Mutations in an antibody Fv against the major cold shock protein

The target was the major cold shock protein: MAVGTVKWFNAEKGYGFIAPEDNSADVFVHFSAIQGNGFKELQENDRVEFETQDGPKGLQAANVTKL

The starting Fv, with VH and VL each numbered sequentially: VH: QVQLVQSGAEVKKPGASVKVSCKASGYTFTDYSINWMRQAPGQGLEWMGWIIPYDGKTTYADKFQGRVTFTLDTSISTAYMELSRLRSDDTAVYYCARRDDDTYGGFAYWGQGTLVTVSS VL: DVVMTQSPLSLPVTLGQPASISCRSSQSLLLTPTLTMLHWYLQKPGQSPQLLIYLASNRASGVPDRFSGSGSGTDFTLKISRVEAEDVGVYYCMQALQDPDTFGQGTKLEIK

Computed backbone of the complex, before any changes:
Amino acid sequence: MAVGTVKWFNAEKGYGFIAPEDNSADVFVHFSAIQGNGFKELQENDRVEFETQDGPKGLQAANVTKL
Amino acid sequence: QVQLVQSGAEVKKPGASVKVSCKASGYTFTDYSINWMRQAPGQGLEWMGWIIPYDGKTTYADKFQGRVTFTLDTSISTAYMELSRLRSDDTAVYYCARRDDDTYGGFAYWGQGTLVTVSS
Amino acid sequence: DVVMTQSPLSLPVTLGQPASISCRSSQSLLLTPTLTMLHWYLQKPGQSPQLLIYLASNRASGVPDRFSGSGSGTDFTLKISRVEAEDVGVYYCMQALQDPDTFGQGTKLEIK
């Protein structure tokens, strides 16, 4: 599990980027990776815990939880 | 099984308003935005804006700002587009569309279109 | 706004022959090094648009493998390896990187 800050998120399109706390490269987050029910969205500067995984289109976040 | 079903064709005079409905089924209505596009006869697609049913937030393309309003009736899973002060160049087919998760926001679901004809 | 430019605008093709449609964006559509925010739609006569290719190169569900997309950055190509009668319609590219989403002018494919 890694920790990062949401750099930006577009709720209408359903995706954004997380800036990891360790200053590694920004990680793509699709709204389907966000844990919880209802409308899944993140806000700029939300602090999140997440996993990084290899997807068909490169690295992306999984199991994203707001802290 | 996702479906978007739009209201029927409309004939309007210049200066009038039109309200097109888009009834959604096969998914949780509040989980996805509804985008509106139009297509004048023989022309390409033009984006008009979107509404997020969860909180009612809207965005309108600059061209339509001040003339278009998106509204909802969440109790019947329906989105509405109202265009006011109609002109003859507003004659077009109007579409509602929803993005798909598996295509990273591609518009996989479209209504059947609503022809609005504006003539004097 | 990101300007999307398609060529050709009219594409008459003989049945069974290949077709190629170009799409150019006024700026790069790379969201990440591996994600290109470019989608293709087909609008068959009298129908609503249908998603054909997403993220420049991925076929949408139910799309035959004779359709392929390629390109990155600013230059994109949709190819049909062997045109069939059901492929007639108008093809649109669309960028989804920046608000507002913007479409190309469309390429009308017809059987000659």
């Amino acid at each position: 599990m890694a920790v990062g800050t949401v750099k930006w998120f577009n709720a209408e399109k359903g995706y954004g980027f997380i800036a990891p706390e360790d200053n590694s490269a920004d990680v793509f987050v699709h709204f389907s990776a966000i844990q919880g029910n209802g409308f899944k969205e993140l806000q700029e500067n939300d602090r999140v815990e997440f996993e990084t995984q290899d997807g068909p289109k490169g690295l992306q976040a999984a199991n994203v939880t707001k802290l | 099984q996702v479906q978007l079903v739009q209201s029927g064709a409309e004939v309007k005079k210049p200066g009038a308003s039109v309200k097109v409905s888009c009834k959604a089924s096969g998914y949780t209505f509040t989980d996805y935005s509804i985008n509106w596009m139009r297509q004048a006869p023989g022309q390409g697609l033009e984006w008009m804006g979107w509404i997020i049913p969860y909180d009612g937030k809207t965005t309108y393309a600059d061209k339509f700002q001040g003339r278009v309003t998106f509204t909802l009736d969440t109790s019947i899973s329906t989105a509405y587009m109202e265009l006011s002060r109609l002109r003859s160049d507003d004659t077009a087919v109007y579409y509602c569309a929803r993005r798909d998760d598996d295509t990273y926001g591609g518009f996989a679901y479209w209504g059947q279109g609503t022809l609005v004809t504006v003539s004097s | 706004d990101v300007v999307m430019t398609q060529s050709p605008l009219s594409l008459p093709v003989t049945l069974g022959q290949p077709a190629s449609i170009s799409c150019r964006s006024s700026q790069s559509l790379l969201l990440t090094p591996t994600l290109t925010m470019l989608h293709w739609y087909l609008q068959k006569p009298g129908q609503s648009p249908q998603l054909l290719i997403y993220l420049a190169s991925n076929r949408a569900s139910g799309v035959p493998d004779r359709f392929s997309g390629s390109g990155s950055g600013t230059d994109f190509t949709l190819k049909i390896s062997r045109v069939e009668a059901e492929d007639v319609g108008v093809y649109y590219c669309m960028q989804a990187l920046q608000d507002p989403d913007t479409f190309g002018q469309g390429t009308k494919l017809e059987i000659k």

All structures and effects on binding described here were predicted by computer, and none was measured.

1. The first candidate changed VH Arg99 to Glu in CDR-H3. The arginine lay against target Glu12 and Lys13, forming a salt bridge with the glutamate despite the nearby positive charge of the lysine. The calculation strongly disfavored the mutation, and the starting Fv remained the template, the design on which further mutations were made. The model could not place this candidate reliably on the target, so there were no new contacts to inspect. Reversing the charge probably turned an attraction to target Glu12 into a repulsion.

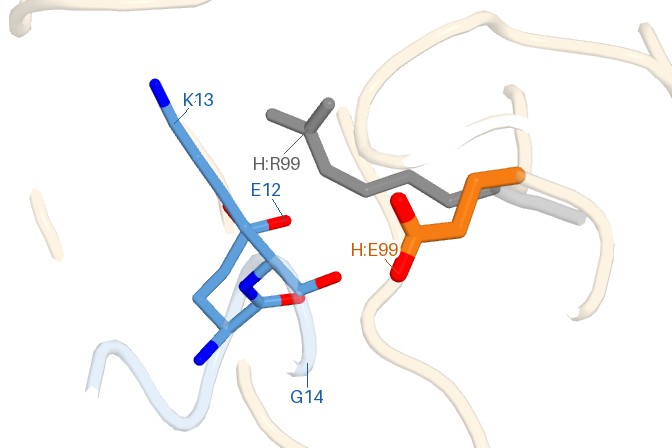
VH Arg99 to Glu, overlaid on the template's pose, with the old side chain in gray, the new one in orange and target Glu12, Lys13 and Gly14 in blue. Dashes in these pictures mark polar contacts in a single prediction; some don't hold up in repeat predictions, and the text doesn't count them.

2. This candidate combined VH Asp101 to His in CDR-H3 with VL Leu35 to Tyr in CDR-L1. The aspartate touched target Phe31 and hydrogen-bonded through its backbone to target His30, while the leucine rested on target Phe28 and Lys57. Predicted binding was essentially unchanged, and neither mutation was kept. The histidine preserved the old contacts, reached target Lys13 and Gly14, and bonded to the backbone of target Glu12. The tyrosine added contact with target Pro56 and a hydrogen bond to target Gln60. Either these additions were worth little or the two mutations offset each other.

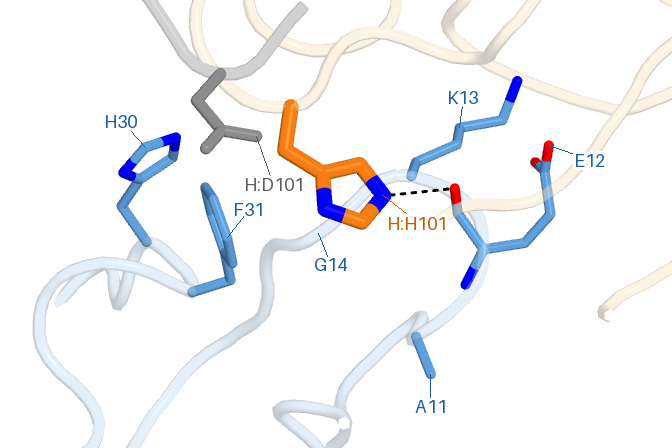
VH Asp101 to His, shown with target Glu12, Lys13, Gly14, His30 and Phe31.

3. VH Ile52 to Lys replaced a CDR-H2 side chain that sat against target Glu12 and Phe39. By the model, this candidate was less likely to bind, and it was set aside. The lysine still touched target Phe39 and formed a salt bridge with target Glu41, but both it and VH Ser33 were now out of contact with target Glu12. The new ion pair apparently did not make up for the loss of a nonpolar side chain and the looser fit around that glutamate.

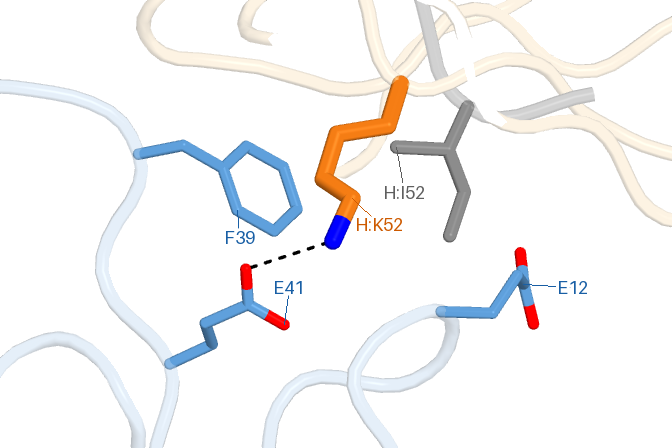
VH Ile52 to Lys, shown with target Glu12, Phe39 and Glu41.

4. In CDR-L3, VL Asp99 to Ser altered a residue that formed a salt bridge with target Lys13. The result was a predicted loss, so the aspartate stayed. The serine hydrogen-bonded to target Glu12 instead, while VH Ser33 and VH Asn35 lost their hydrogen bonds to that residue. A small neutral side chain was probably a poor substitute for an acid beside the target lysine.

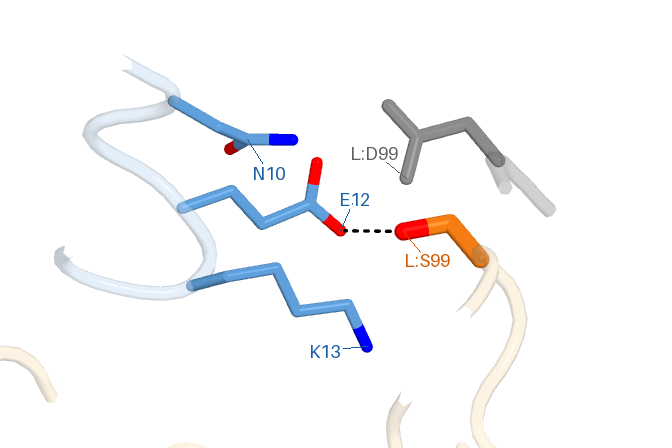
VL Asp99 to Ser, shown with target Asn10, Glu12 and Lys13.

5. VH Arg99 to Gln returned to the arginine that paired with target Glu12 and lay along target Lys13. The mutation was predicted to weaken binding and was not carried forward. Glutamine stayed against the lysine and hydrogen-bonded to the backbone of both target residues, but the salt bridge was gone. With arginine best, glutamine worse and glutamate far worse, the simplest reading was that this position needed a positive charge facing target Glu12.

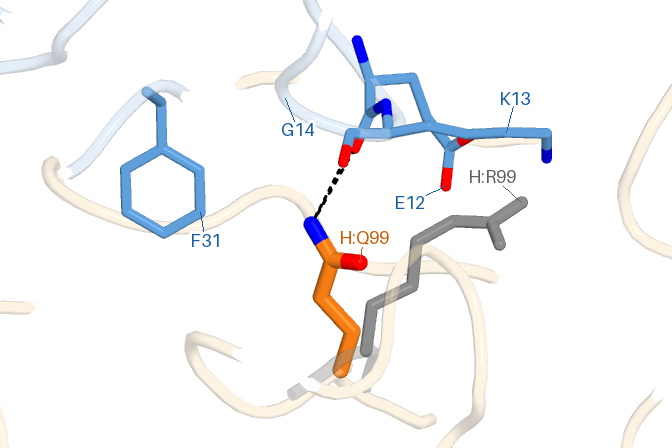
VH Arg99 to Gln, shown with target Glu12, Lys13, Gly14 and Phe31.

6. VH Asp31 to Glu lengthened a CDR-H1 side chain that only grazed target Gly38 and Phe39. The calculation was indifferent, and the template was retained. The glutamate came into no firmer contact with those residues, as might be expected for a conservative change at the rim of an interface.

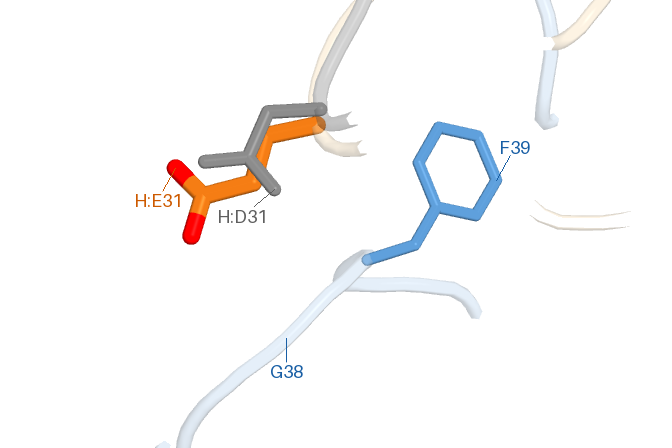
VH Asp31 to Glu, shown with target Gly38 and Phe39.

7. VL Leu97 to Ala shortened a CDR-L3 residue in glancing contact with target Lys13 and Tyr15. The candidate was about as likely to bind as the template, by the model, and was not adopted. Alanine remained on the fringe of the same target residues, which suggested that the leucine side chain had contributed little.

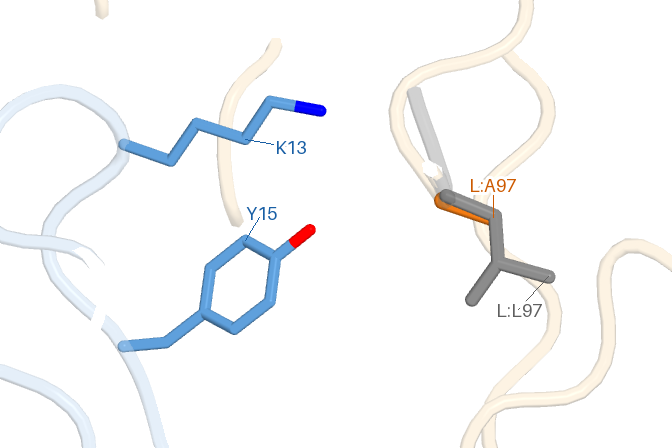
VL Leu97 to Ala, shown with target Lys13 and Tyr15.

8. Next came VH Trp50 to Lys in CDR-H2, where the tryptophan leaned on target Glu12. A large loss was predicted, and the tryptophan was kept. No dependable structure of the complex emerged. Although lysine could in principle pair with the glutamate, the broad indole ring probably shaped the site around it in a way that a flexible, charged chain could not.

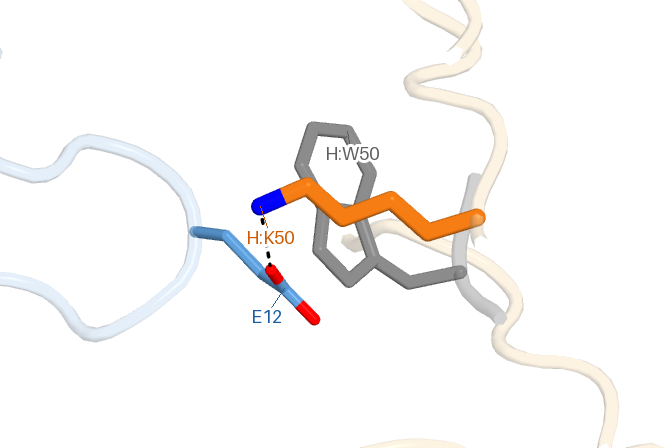
VH Trp50 to Lys, shown with target Glu12.

9. VH Asn35 to Glu changed a CDR-H1 residue that hydrogen-bonded to target Glu12. The model made this candidate much less likely to bind, and the template stood. Its position on the target was too uncertain for contacts to be assigned. Most likely, exchanging an amide for a carboxylate put a negative charge where the target's own glutamate needed to sit.

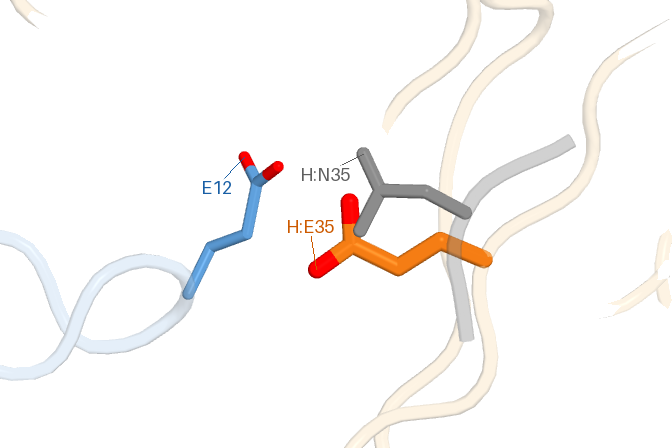
VH Asn35 to Glu, shown with target Glu12.

10. VL Leu97 to Tyr revisited the leucine that brushed target Lys13 and Tyr15. The calculation favored it, and this candidate became the template. The tyrosine itself only skimmed target Lys13, while elsewhere VH Ile52 gained contact with target Ala11. These small differences did not clearly explain the gain. Since alanine had made no difference here, the larger ring may have acted indirectly, perhaps by steadying the loop.

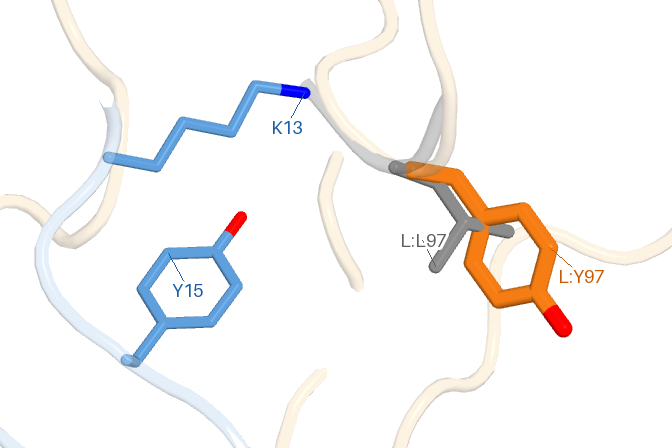
VL Leu97 to Tyr, shown with target Lys13 and Tyr15.

11. VL Leu35 to Tyr was now made alone, in a template where the leucine rested on target Phe28. It was predicted to weaken binding and was dropped. The tyrosine touched target Phe17, Phe28 and Lys57, but VL Leu31 lost contact with target Phe28, and the backbone of VH Asp102 lost a hydrogen bond to target Lys57. The bulkier ring may have disturbed its neighbors' fit. In candidate 2, the accompanying VH His101 or the different template could have masked that cost.

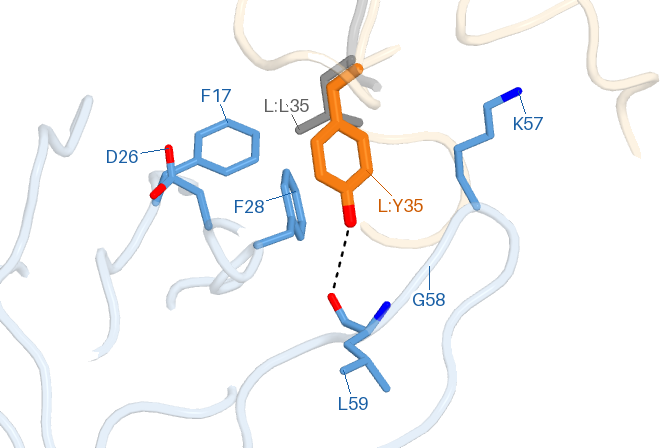
VL Leu35 to Tyr, with the template overlaid on the candidate's pose, shown with target Phe17, Phe28, Lys57 and nearby residues.

12. In CDR-H1, VH Ser33 to Val replaced a residue that touched target Glu12 and hydrogen-bonded to it. There was no appreciable predicted gain or loss, so the serine remained. Valine gave up the hydrogen bond but stayed against target Glu12 and also reached target Phe39. Either that bond was dispensable or the added nonpolar contact and adjustments elsewhere compensated for it.

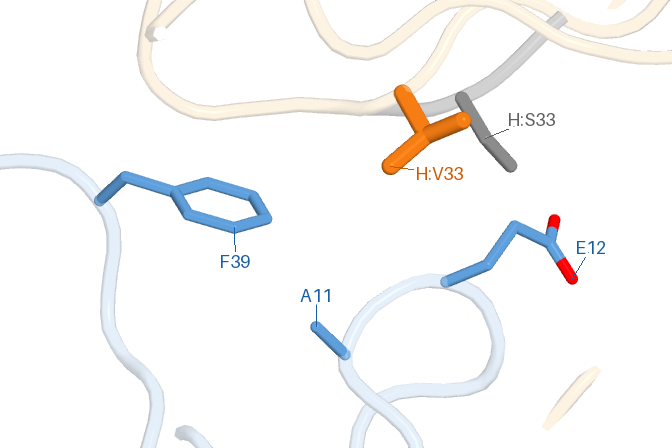
VH Ser33 to Val, shown with target Ala11, Glu12 and Phe39.

13. This candidate paired VH Asp101 to Arg with VL Asn58 to Trp in CDR-L2. The aspartate still touched target Phe31 and bonded through its backbone to target His30, whereas the asparagine had no consistent partner in this template. Together they were predicted to strengthen binding, and both entered the template. The arginine kept the old contacts, extended across target Glu12, Lys13, Gly14 and Phe39, and hydrogen-bonded to the backbone of target Lys40. The tryptophan covered target Pro56 and Lys57, and VL Tyr54 also met that lysine. Both larger side chains plausibly buried more surface, but their contributions could not be separated.

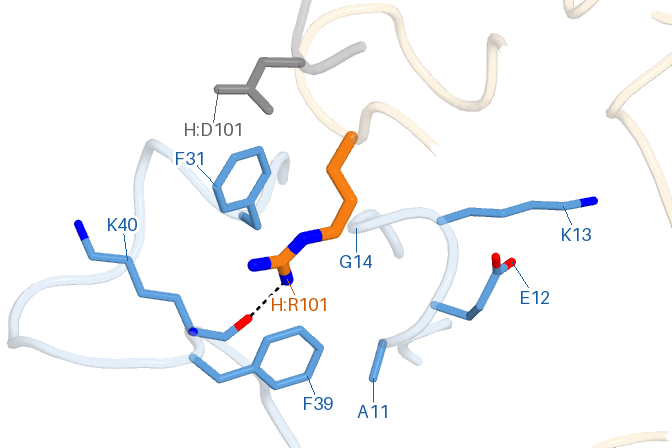
VH Asp101 to Arg, shown with target Glu12, Lys13, Gly14, Phe31, Phe39 and Lys40.

14. VL Leu35 to Phe put a different ring in place of the leucine lying on target Phe28. It was disfavored by the calculation, leaving the template as it was. Phenylalanine kept that contact and added target Lys57, so the contacts alone did not account for the loss. Taken with the tyrosine result, it suggested that a flat ring fitted here less well than a branched aliphatic chain, with or without a hydroxyl.

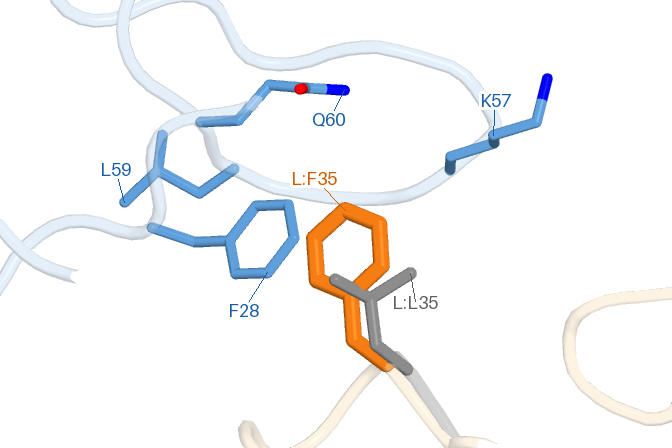
VL Leu35 to Phe, shown with target Phe28, Lys57, Leu59 and Gln60.

15. VH Ile52 to Phe changed the CDR-H2 residue in contact with target Glu12 and Phe39. This gave a predicted gain, and the mutation was kept. The ring held both contacts and added target Ala11, while VH Tyr54 hydrogen-bonded to target Glu41 and VH Asp31 settled against target Phe39. Some interactions lapsed, including the hydrogen bond from VH Asn35 to target Glu12. Given the loss with lysine, a larger nonpolar surface seemed to suit this position better than a charge.

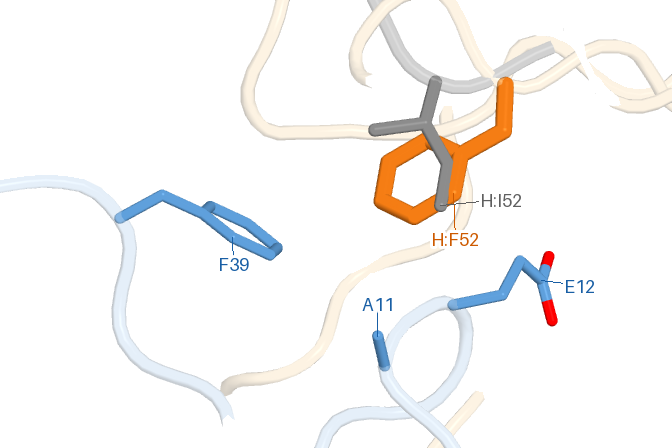
VH Ile52 to Phe, shown with target Ala11, Glu12 and Phe39.

Candidate 15 was the best design overall, carrying VH Ile52 to Phe, VH Asp101 to Arg, VL Asn58 to Trp and VL Leu97 to Tyr. By the model it was far more likely to bind than the starting Fv, and its interface was predicted with confidence.

Its sequence was: VH: QVQLVQSGAEVKKPGASVKVSCKASGYTFTDYSINWMRQAPGQGLEWMGWIFPYDGKTTYADKFQGRVTFTLDTSISTAYMELSRLRSDDTAVYYCARRDRDTYGGFAYWGQGTLVTVSS VL: DVVMTQSPLSLPVTLGQPASISCRSSQSLLLTPTLTMLHWYLQKPGQSPQLLIYLASWRASGVPDRFSGSGSGTDFTLKISRVEAEDVGVYYCMQAYQDPDTFGQGTKLEIK

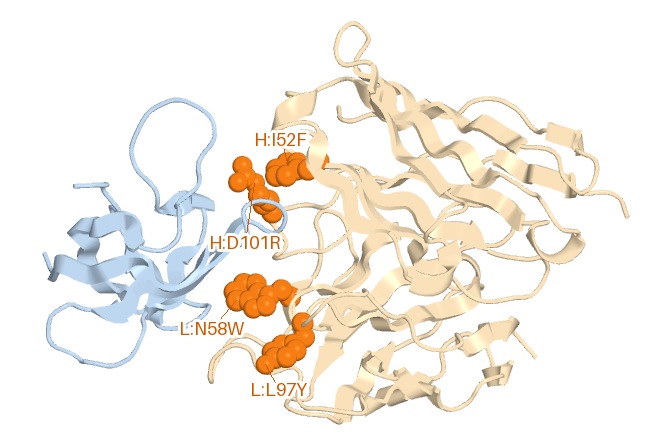
The whole final complex, with the target in pale blue, the Fv in pale orange and the side chains that differ from the start as orange spheres.

The predictions favored a binder built around target Glu12 and Lys13. The glutamate was best served by a positive Arg at VH 99, with aromatic walls from Trp at VH 50 and Phe at VH 52. The lysine was met by acidic residues at VL 99 and VL 101, although only the former was tested. Alongside, VL Leu31, Thr32, Leu35 and Met37 and VH Tyr104 covered the aromatic patch of target Tyr15, Phe17 and Phe28. The calculation also favored, as a pair, a long Arg at VH 101 reaching target Phe39 and Lys40 and a Trp at VL 58 over target Pro56 and Lys57. Tyr was preferred at VL 97 for less evident reasons.

The predictions argued against acids at VH 35 or VH 99, against neutralizing VH 99 or VL 99, against lysine at VH 50 or VH 52, and against aromatic rings at VL 35. Modest changes at VH 31 and VH 33 were tolerated without benefit. Extra contacts alone were a poor guide: the favored designs kept the salt bridges to target Glu12 and Lys13 and added bulk only at selected positions.